Target, Cyclin-Q: MTNTEKVHFVVNHFINEAGLRLHMTAVPLATASVIYHKFFRENSLQQYDPYLIATTAVYLAGKAEEQHRKLRDVVNVCYRILHSTKPPLEMGEAFMSLRDTVANCELFVLRMLQFKISFQHPHKYLLHYLKFLKDWFEPYKWETTPVARSAWTFLKDSYHGTLCLRHKPQHIAVGLIYMALECHGVEVPLQTNVTVPWYKVLTDDITEDIIKDIIDIVIRTYEIETLA

Starting nanobody, numbered sequentially along the chain: QLQLVESGGGLVQAGGSLRLSCTASGSSYAMGWFRQGPGKEREFVAYIYMWSPRTYYADSVKGRFTISRDNAKNTLYLQMNSLKSEDTAVYYCAALSFGTGIDRPVWGKGTRVTVSS

Here is the predicted structure of the unmutated complex.
């Protein structure tokens, strides 16, 4: 399945590039990636154009996250990225054909997802958990390590793969913090009156097996990048 | 209701070239060419996604045939070069549309290509 994973990796990079040019923020982009991955969990790359689905997912995500972008702008940006060696798309018959294709695809994707396009994401939990852990550290120790920056980077990069479909948001947030701490050799200081591992304090149903699986999925995503 | 009209078939000598066209009455997410020789089953030739620039070819035509599209005209093309006698067939245009489902392509009536020695 490495070839399929490579395609999805590249297409999610395209989602990020399109979102950047459309001035979309991190949460709408996460929603676009989730829509994309949910669609291809049940559908074949042989049957559906992944870039058409990705373009449609960007448009849907903007609407779902109240960061609406005009269909015209989504079509133009995505076309520009995909056809960078061709002249800009003229506002005529070719544009209308492509616009209509995306509009029809939007209805199709919504039906395939049973109109369930509102998702909970790890972003808010990651923010809260990082603020919580900061108070456990000496000020210089926390502020001089890149732990928070790395955890956010892991989250952003994880949407190139299917981590978002495989673990709940709270667990993803904790697992990415754990990974960032390990990568930088940072130990969480012992706290008075805390008898469980720090990650259990953040969310009490997490296990070491869940953390390991989250880390393995993120590592696999980076391995696929080197093969793409 | 999506309709497909092929054109461009005819008689050509081996080694020659021919260009097939297929005009669609509406949009689709993929279009392609199939062919059926005398007494044979219909076989895949090539297809293209209408949104992205991805194309696919049967091994028997790779390097000789080029599929392309003009989205403004809803028209699909097949440029056939270095034609061989085994390319003789009725060539059918096919389109995949969300309204007809993935397993039910819309077919054209076909255009005949005859390659003489």
């Amino acid at each position: 399945m490495t070839n399929t994973e490579k395609v999805h990796f590249v297409v999610n990079h395209f989602i990020n590039e399109a979102g950047l040019r459309l001035h979309m923020t991190a949460v709408p982009l996460a929603t676009a990636s989730v829509i994309y991955h949910k669609f291809f969990r049940e559908n074949s790359l042989q049957q559906y154009d992944p870039y058409l689905i990705a373009t449609t997912a960007v448009y849907l995500a903007g609407k779902a996250e109240e960061q609406h972008r005009k269909l015209r702008d989504v079509v133009n940006v995505c076309y520009r990225i995909l056809h960078s060696t061709k002249p800009p798309l003229e506002m005529g018959e070719a544009f209308m054909s492509l616009r209509d294709t995306v509009a029809n695809c939007e209805l199709f994707v919504l039906r395939m997802l049973q109109f369930k396009i509102s998702f909970q994401h790890p972003h808010k939990y990651l923010l809260h958990y990082l603020k919580f852990l900061k108070d456990w550290f000496e000020p210089y120790k926390w502020e001089t390590t890149p732990v928070a920056r790395s955890a956010w980077t892991f989250l952003k990069d994880s949407y190139h793969g299917t981590l978002c479909l495989r673990h709940k948001p709270q667990h993803i947030a904790v697992g990415l913090i754990y990974m960032a701490l390990e990568c930088h050799g940072v130990e969480v200081p012992l706290q008075t009156n805390v008898t469980v591992p720090w990650y259990k304090v953040l969310t009490d149903d997490i296990t070491e097996d869940i953390i390991k699986d989250i880390i393995d999925i993120v590592i696999r995503t980076y391995e696929i990048e080197t093969l793409a | 209701q999506l309709q497909l009209v092929e054109s461009g078939g005819g008689l050509v000598q081996a080694g020659g070239s021919l260009r097939l066209s297929c005009t669609a009455s509406g949009s689709s997410y993929a279009m392609g060419w199939f062919r059926q020789g005398p007494g044979k089953e219909r076989e895949f030739v090539a297809y293209i996604y209408m949104w992205s620039p991805r194309t696919y070819y049967a091994d028997s035509v790779k390097g000789r045939f080029t599929i392309s599209r003009d989205n403004a005209k809803n028209t699909l093309y097949l440029q056939m070069n270095s034609l061989k006698s085994e390319d003789t067939a009725v060539y059918y245009c096919a389109a995949l549309s969300f309204g007809t489902g993935i397993d039910r392509p819309v077919w054209g009536k076909g255009t005949r290509v005859t390659v003489s020695s």

All structures and changes in binding described here were predicted by computation rather than measured.

Trial 1 changed the binder's W to D at position 51, S to R at 52 and R to Y at 54, and predicted binding was weaker. Neither this variant nor the start had a reliable pose, so contacts could not explain the result. The start remained the working design.

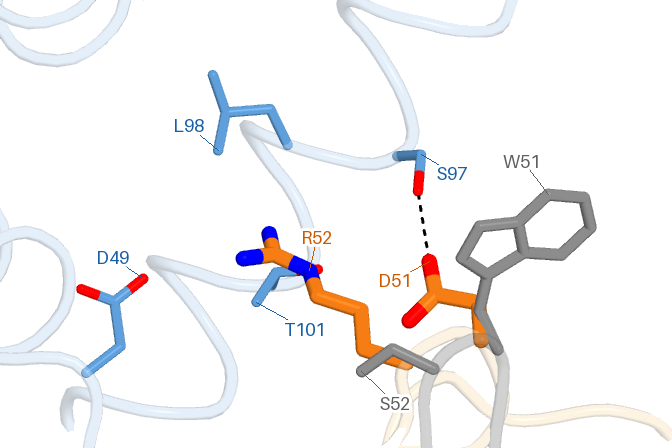
W to D at 51 and S to R at 52 (old side chains gray, new orange) near target D49, S97, L98 and T101 (blue), with the old binder laid onto the new pose. Dashes in these pictures mark polar contacts in a single prediction; a bond that most other predictions lack is treated as absent in the text.

Trial 2, M to T at position 50, ranked lower. A long, flexible side chain became short and polar, but the binder's placement stayed uncertain, leaving no structural explanation.

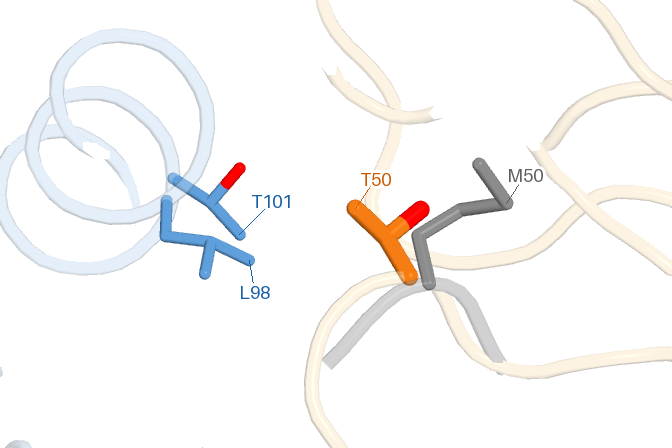
M to T at 50, beside target L98 and T101.

In trial 3, Y to F at position 29 was expected to hurt. Only a hydroxyl was removed, and without a dependable pose its role could not be read.

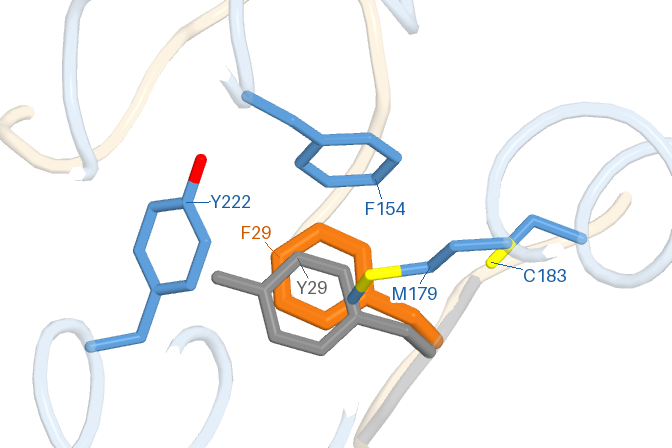
Y to F at 29 near target F154, M179, C183 and Y222, with the old binder laid onto the new pose.

Trial 4 combined M to T at position 50 with P to G at 53, and predicted binding was much stronger. This became the working design. The binder now had a defined pose, in which its T50 grazed target L98 and T101 and its G53 made no lasting contact. Since T50 alone had ranked lower, adding glycine made the difference, perhaps by letting a loop once constrained by proline fit the target.

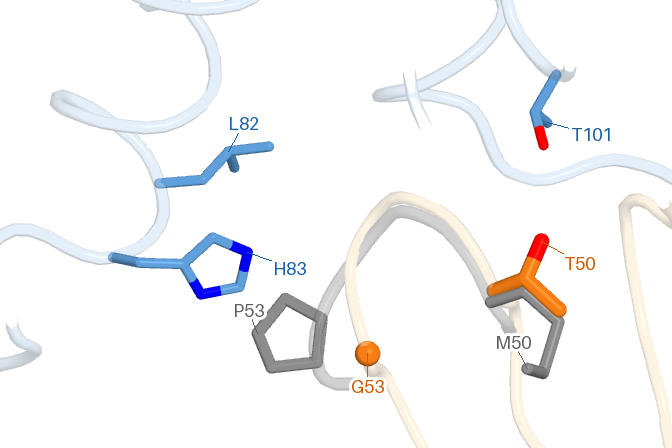
M to T at 50 and P to G at 53, with target L82, H83 and T101.

Trial 5, Y to I at position 29, ranked far lower. The binder's tyrosine had rested against target Y48, whereas the variant could not be placed reliably. A branched aliphatic side chain probably substituted poorly for that aromatic pairing.

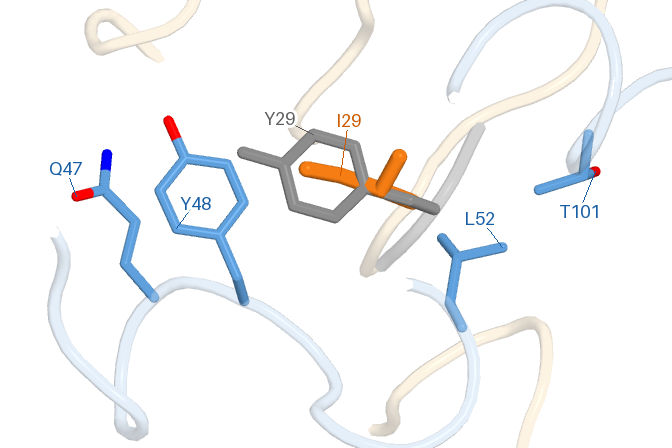
Y to I at 29, with target Q47, Y48, L52 and T101.

Trial 6 introduced Y to W at position 49, W to S at 51 and S to K at 52, and badly underperformed in silico. Binder Y49 had hydrogen-bonded to the backbone of target L45 and Q46, binder W51 had nestled among target Y51, L52, T55, V75, L82, L98 and V102, and binder S52 had hydrogen-bonded to target D49. No clear pose survived, and any of the three mutations could have been responsible.

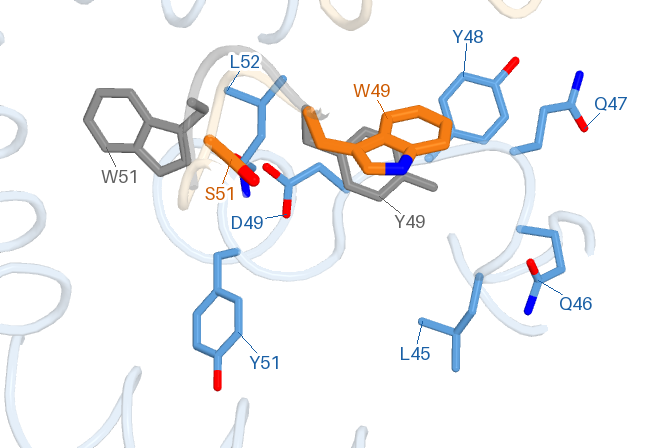
W to S at 51 and Y to W at 49, laid onto the earlier pose near target L45 through D49, Y51 and L52.

In trial 7, W to L at position 51 was predicted to be helpful, and it was carried forward. Leucine gave up tryptophan's hydrogen bonds to target T55 and the backbone of target Y51, but still lay against target L52, T55, L82 and L98, and its backbone gained a hydrogen bond to target H83. Elsewhere, binder Y29 reached target L52, while binder Y49 lost its bond to target L45. The smaller hydrophobic side chain may have let the loop sit more comfortably on this largely nonpolar patch.

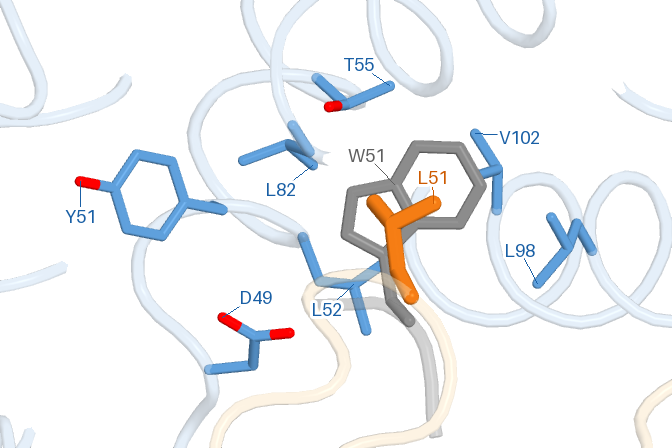
W to L at 51, among target Y51, L52, T55, L82, L98 and V102.

With trial 8, F to P at position 98, predicted binding was much weaker. The binder's phenyl ring had contacted target Y48, L52, N104, C105 and F108, and with proline the pose became uncertain. Proline probably could not cover that surface, and may also have distorted the loop.

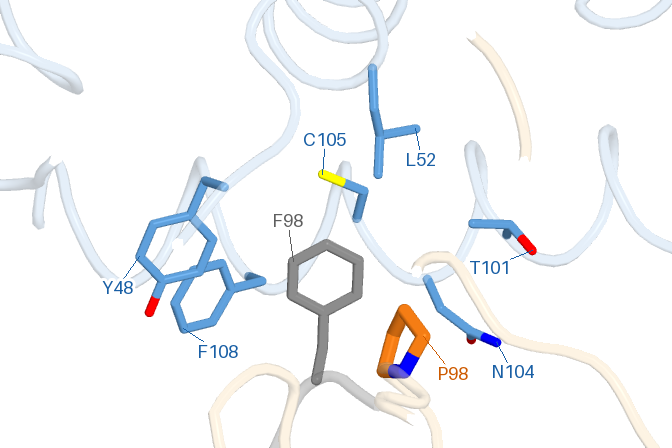
F to P at 98, among target Y48, L52, N104, C105 and F108.

Trial 9 made the mutations A to Y at position 30, L to I at 51 and S to N at 52, and ranked far lower. Binder A30 had made no consistent contact, but binder L51 had occupied the nonpolar patch and binder S52 had held target D49. The variant had no trustworthy pose. Added bulk or altered branching might have spoiled the fit, though the effects could not be separated.

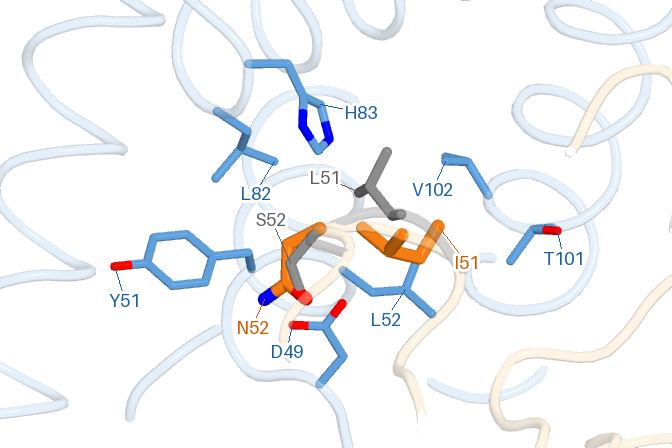
L to I at 51 and S to N at 52, laid onto the earlier pose near target D49, Y51, L52, L82 and H83.

Trial 10, S to Q at position 27, L to Q at 51 and I to N at 102, was predicted to be very harmful. Binder S27 had only brushed the target helix around S97, and binder I102 had lacked a regular partner. Placing a polar amide among the target's leucines at binder position 51 was a plausible cause, but the variant's pose was unresolved and that mutation was never tried alone.

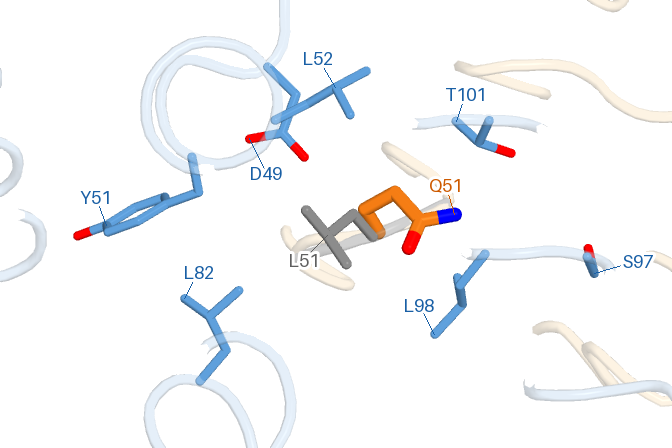
L to Q at 51, laid onto the earlier pose near target Y51, L52, L82 and L98.

Trial 11 brought together Y to F at position 49, T to Q at 50 and R to Y at 54. It outperformed the working design in silico and replaced it. Binder F49 kept the ring contacts with target Y48 and D49 and added target Q47. Binder Q50 hydrogen-bonded to target S97 and T101 and leaned on target L98, apparently spanning a gap that threonine could scarcely cross. Binder Y54 stayed against target Y51 without arginine's hydrogen bond.

Other contacts shifted too. Binder Y47 and G99 gained hydrogen bonds to target Q46 and Y48, respectively, and binder S27 settled against target S97, while binder L51 left target T55 and binder A72 left target E93. The gain could be credited only to the three mutations together.

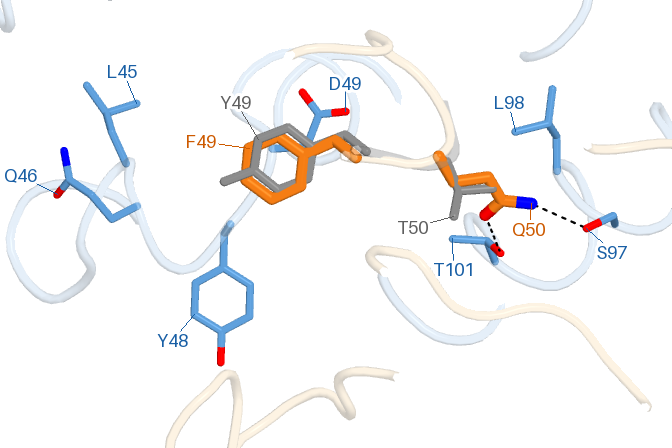
Y to F at 49 and T to Q at 50, with target Y48, D49, S97, L98 and T101.

In trial 12, I to H at position 102 was expected to hurt. In the working design, binder I102 now lay against target Q47 and bonded to it through its own backbone. Histidine kept the bond but lost the packing, and hydrogen bonds from binder Y29 to target Q47 and from binder G99 to target Y48 disappeared. The more polar ring seemed to fit this target loop less closely.

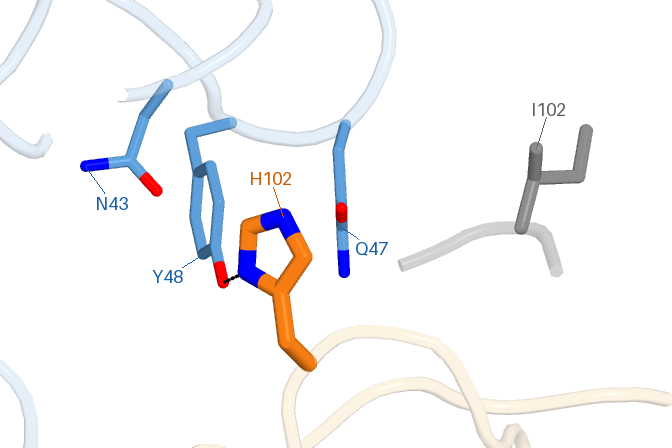
I to H at 102 near target N43, Q47 and Y48, with the old binder laid onto the new pose.

Trial 13, S to T at position 27, ranked lower. Threonine hydrogen-bonded to target S97, which serine had simply touched, and binder D103 gained a bond to target Q47. However, binder Y29 and G99 lost the same bonds as in trial 12, suggesting that those mattered more than the new ones.

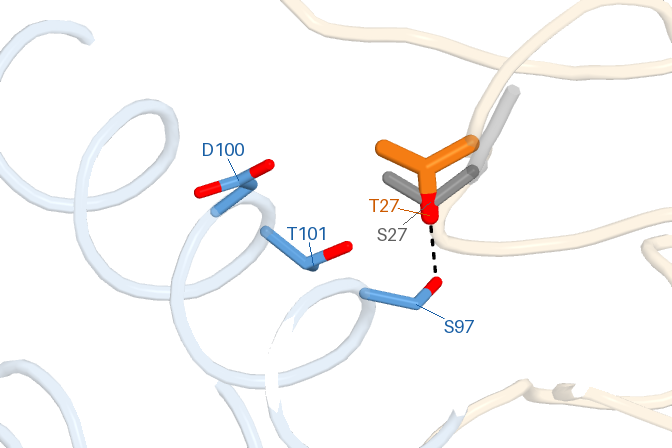
S to T at 27, beside target S97, D100 and T101.

Trial 14 changed Y to L at position 29, F to L at 49 and S to N at 52, and predicted binding was weaker. The old residues had gripped the target stretch from Q47 to L52. The variant adopted a different pose, with binder L29 on target F154 and Y222, binder L49 on target I219 and Y222, and binder N52 just reaching target I219. Removing two rings and the serine together may have left too little to hold the original site.

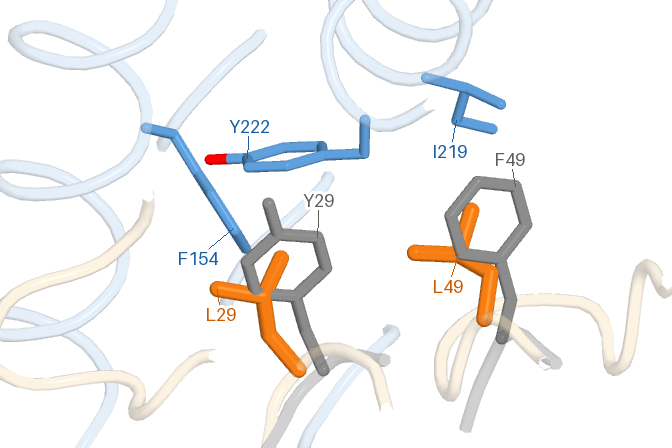
F to L at 49 and Y to L at 29 near target F154, I219 and Y222, with the old binder laid onto the new pose.

The best design was that of trial 11, which ranked far higher than the start and had a confidently modelled interface. It carried Y to F at position 49, M to Q at 50, W to L at 51, P to G at 53 and R to Y at 54.

Final sequence: QLQLVESGGGLVQAGGSLRLSCTASGSSYAMGWFRQGPGKEREFVAYIFQLSGYTYYADSVKGRFTISRDNAKNTLYLQMNSLKSEDTAVYYCAALSFGTGIDRPVWGKGTRVTVSS

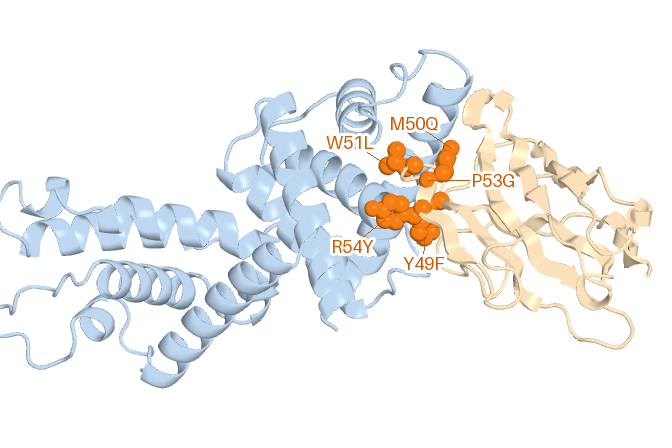
The whole final complex, with the target pale blue, the binder pale orange and side chains that differ from the start as orange spheres.

Against Cyclin-Q, the predictions favored aromatic rings at binder positions 29 and 98, both meeting target Y48 and L52, and leucine over tryptophan at binder position 51, facing target L52, L82 and L98. They preferred glycine to proline at binder position 53, probably for backbone freedom. With support only from combined mutations, they also favored binder rings at 49 and 54, a small hydrogen-bonding serine at 52 for target D49, and a longer polar glutamine at 50 for target S97 and T101.

The predictions disfavored isoleucine at binder position 29, proline at 98, and every combination that made 51 polar or replaced the serine at 52. They also favored keeping binder S27 and I102, since the single mutations at each broke the hydrogen bonds from binder Y29 and G99 to the target loop at Q47 and Y48.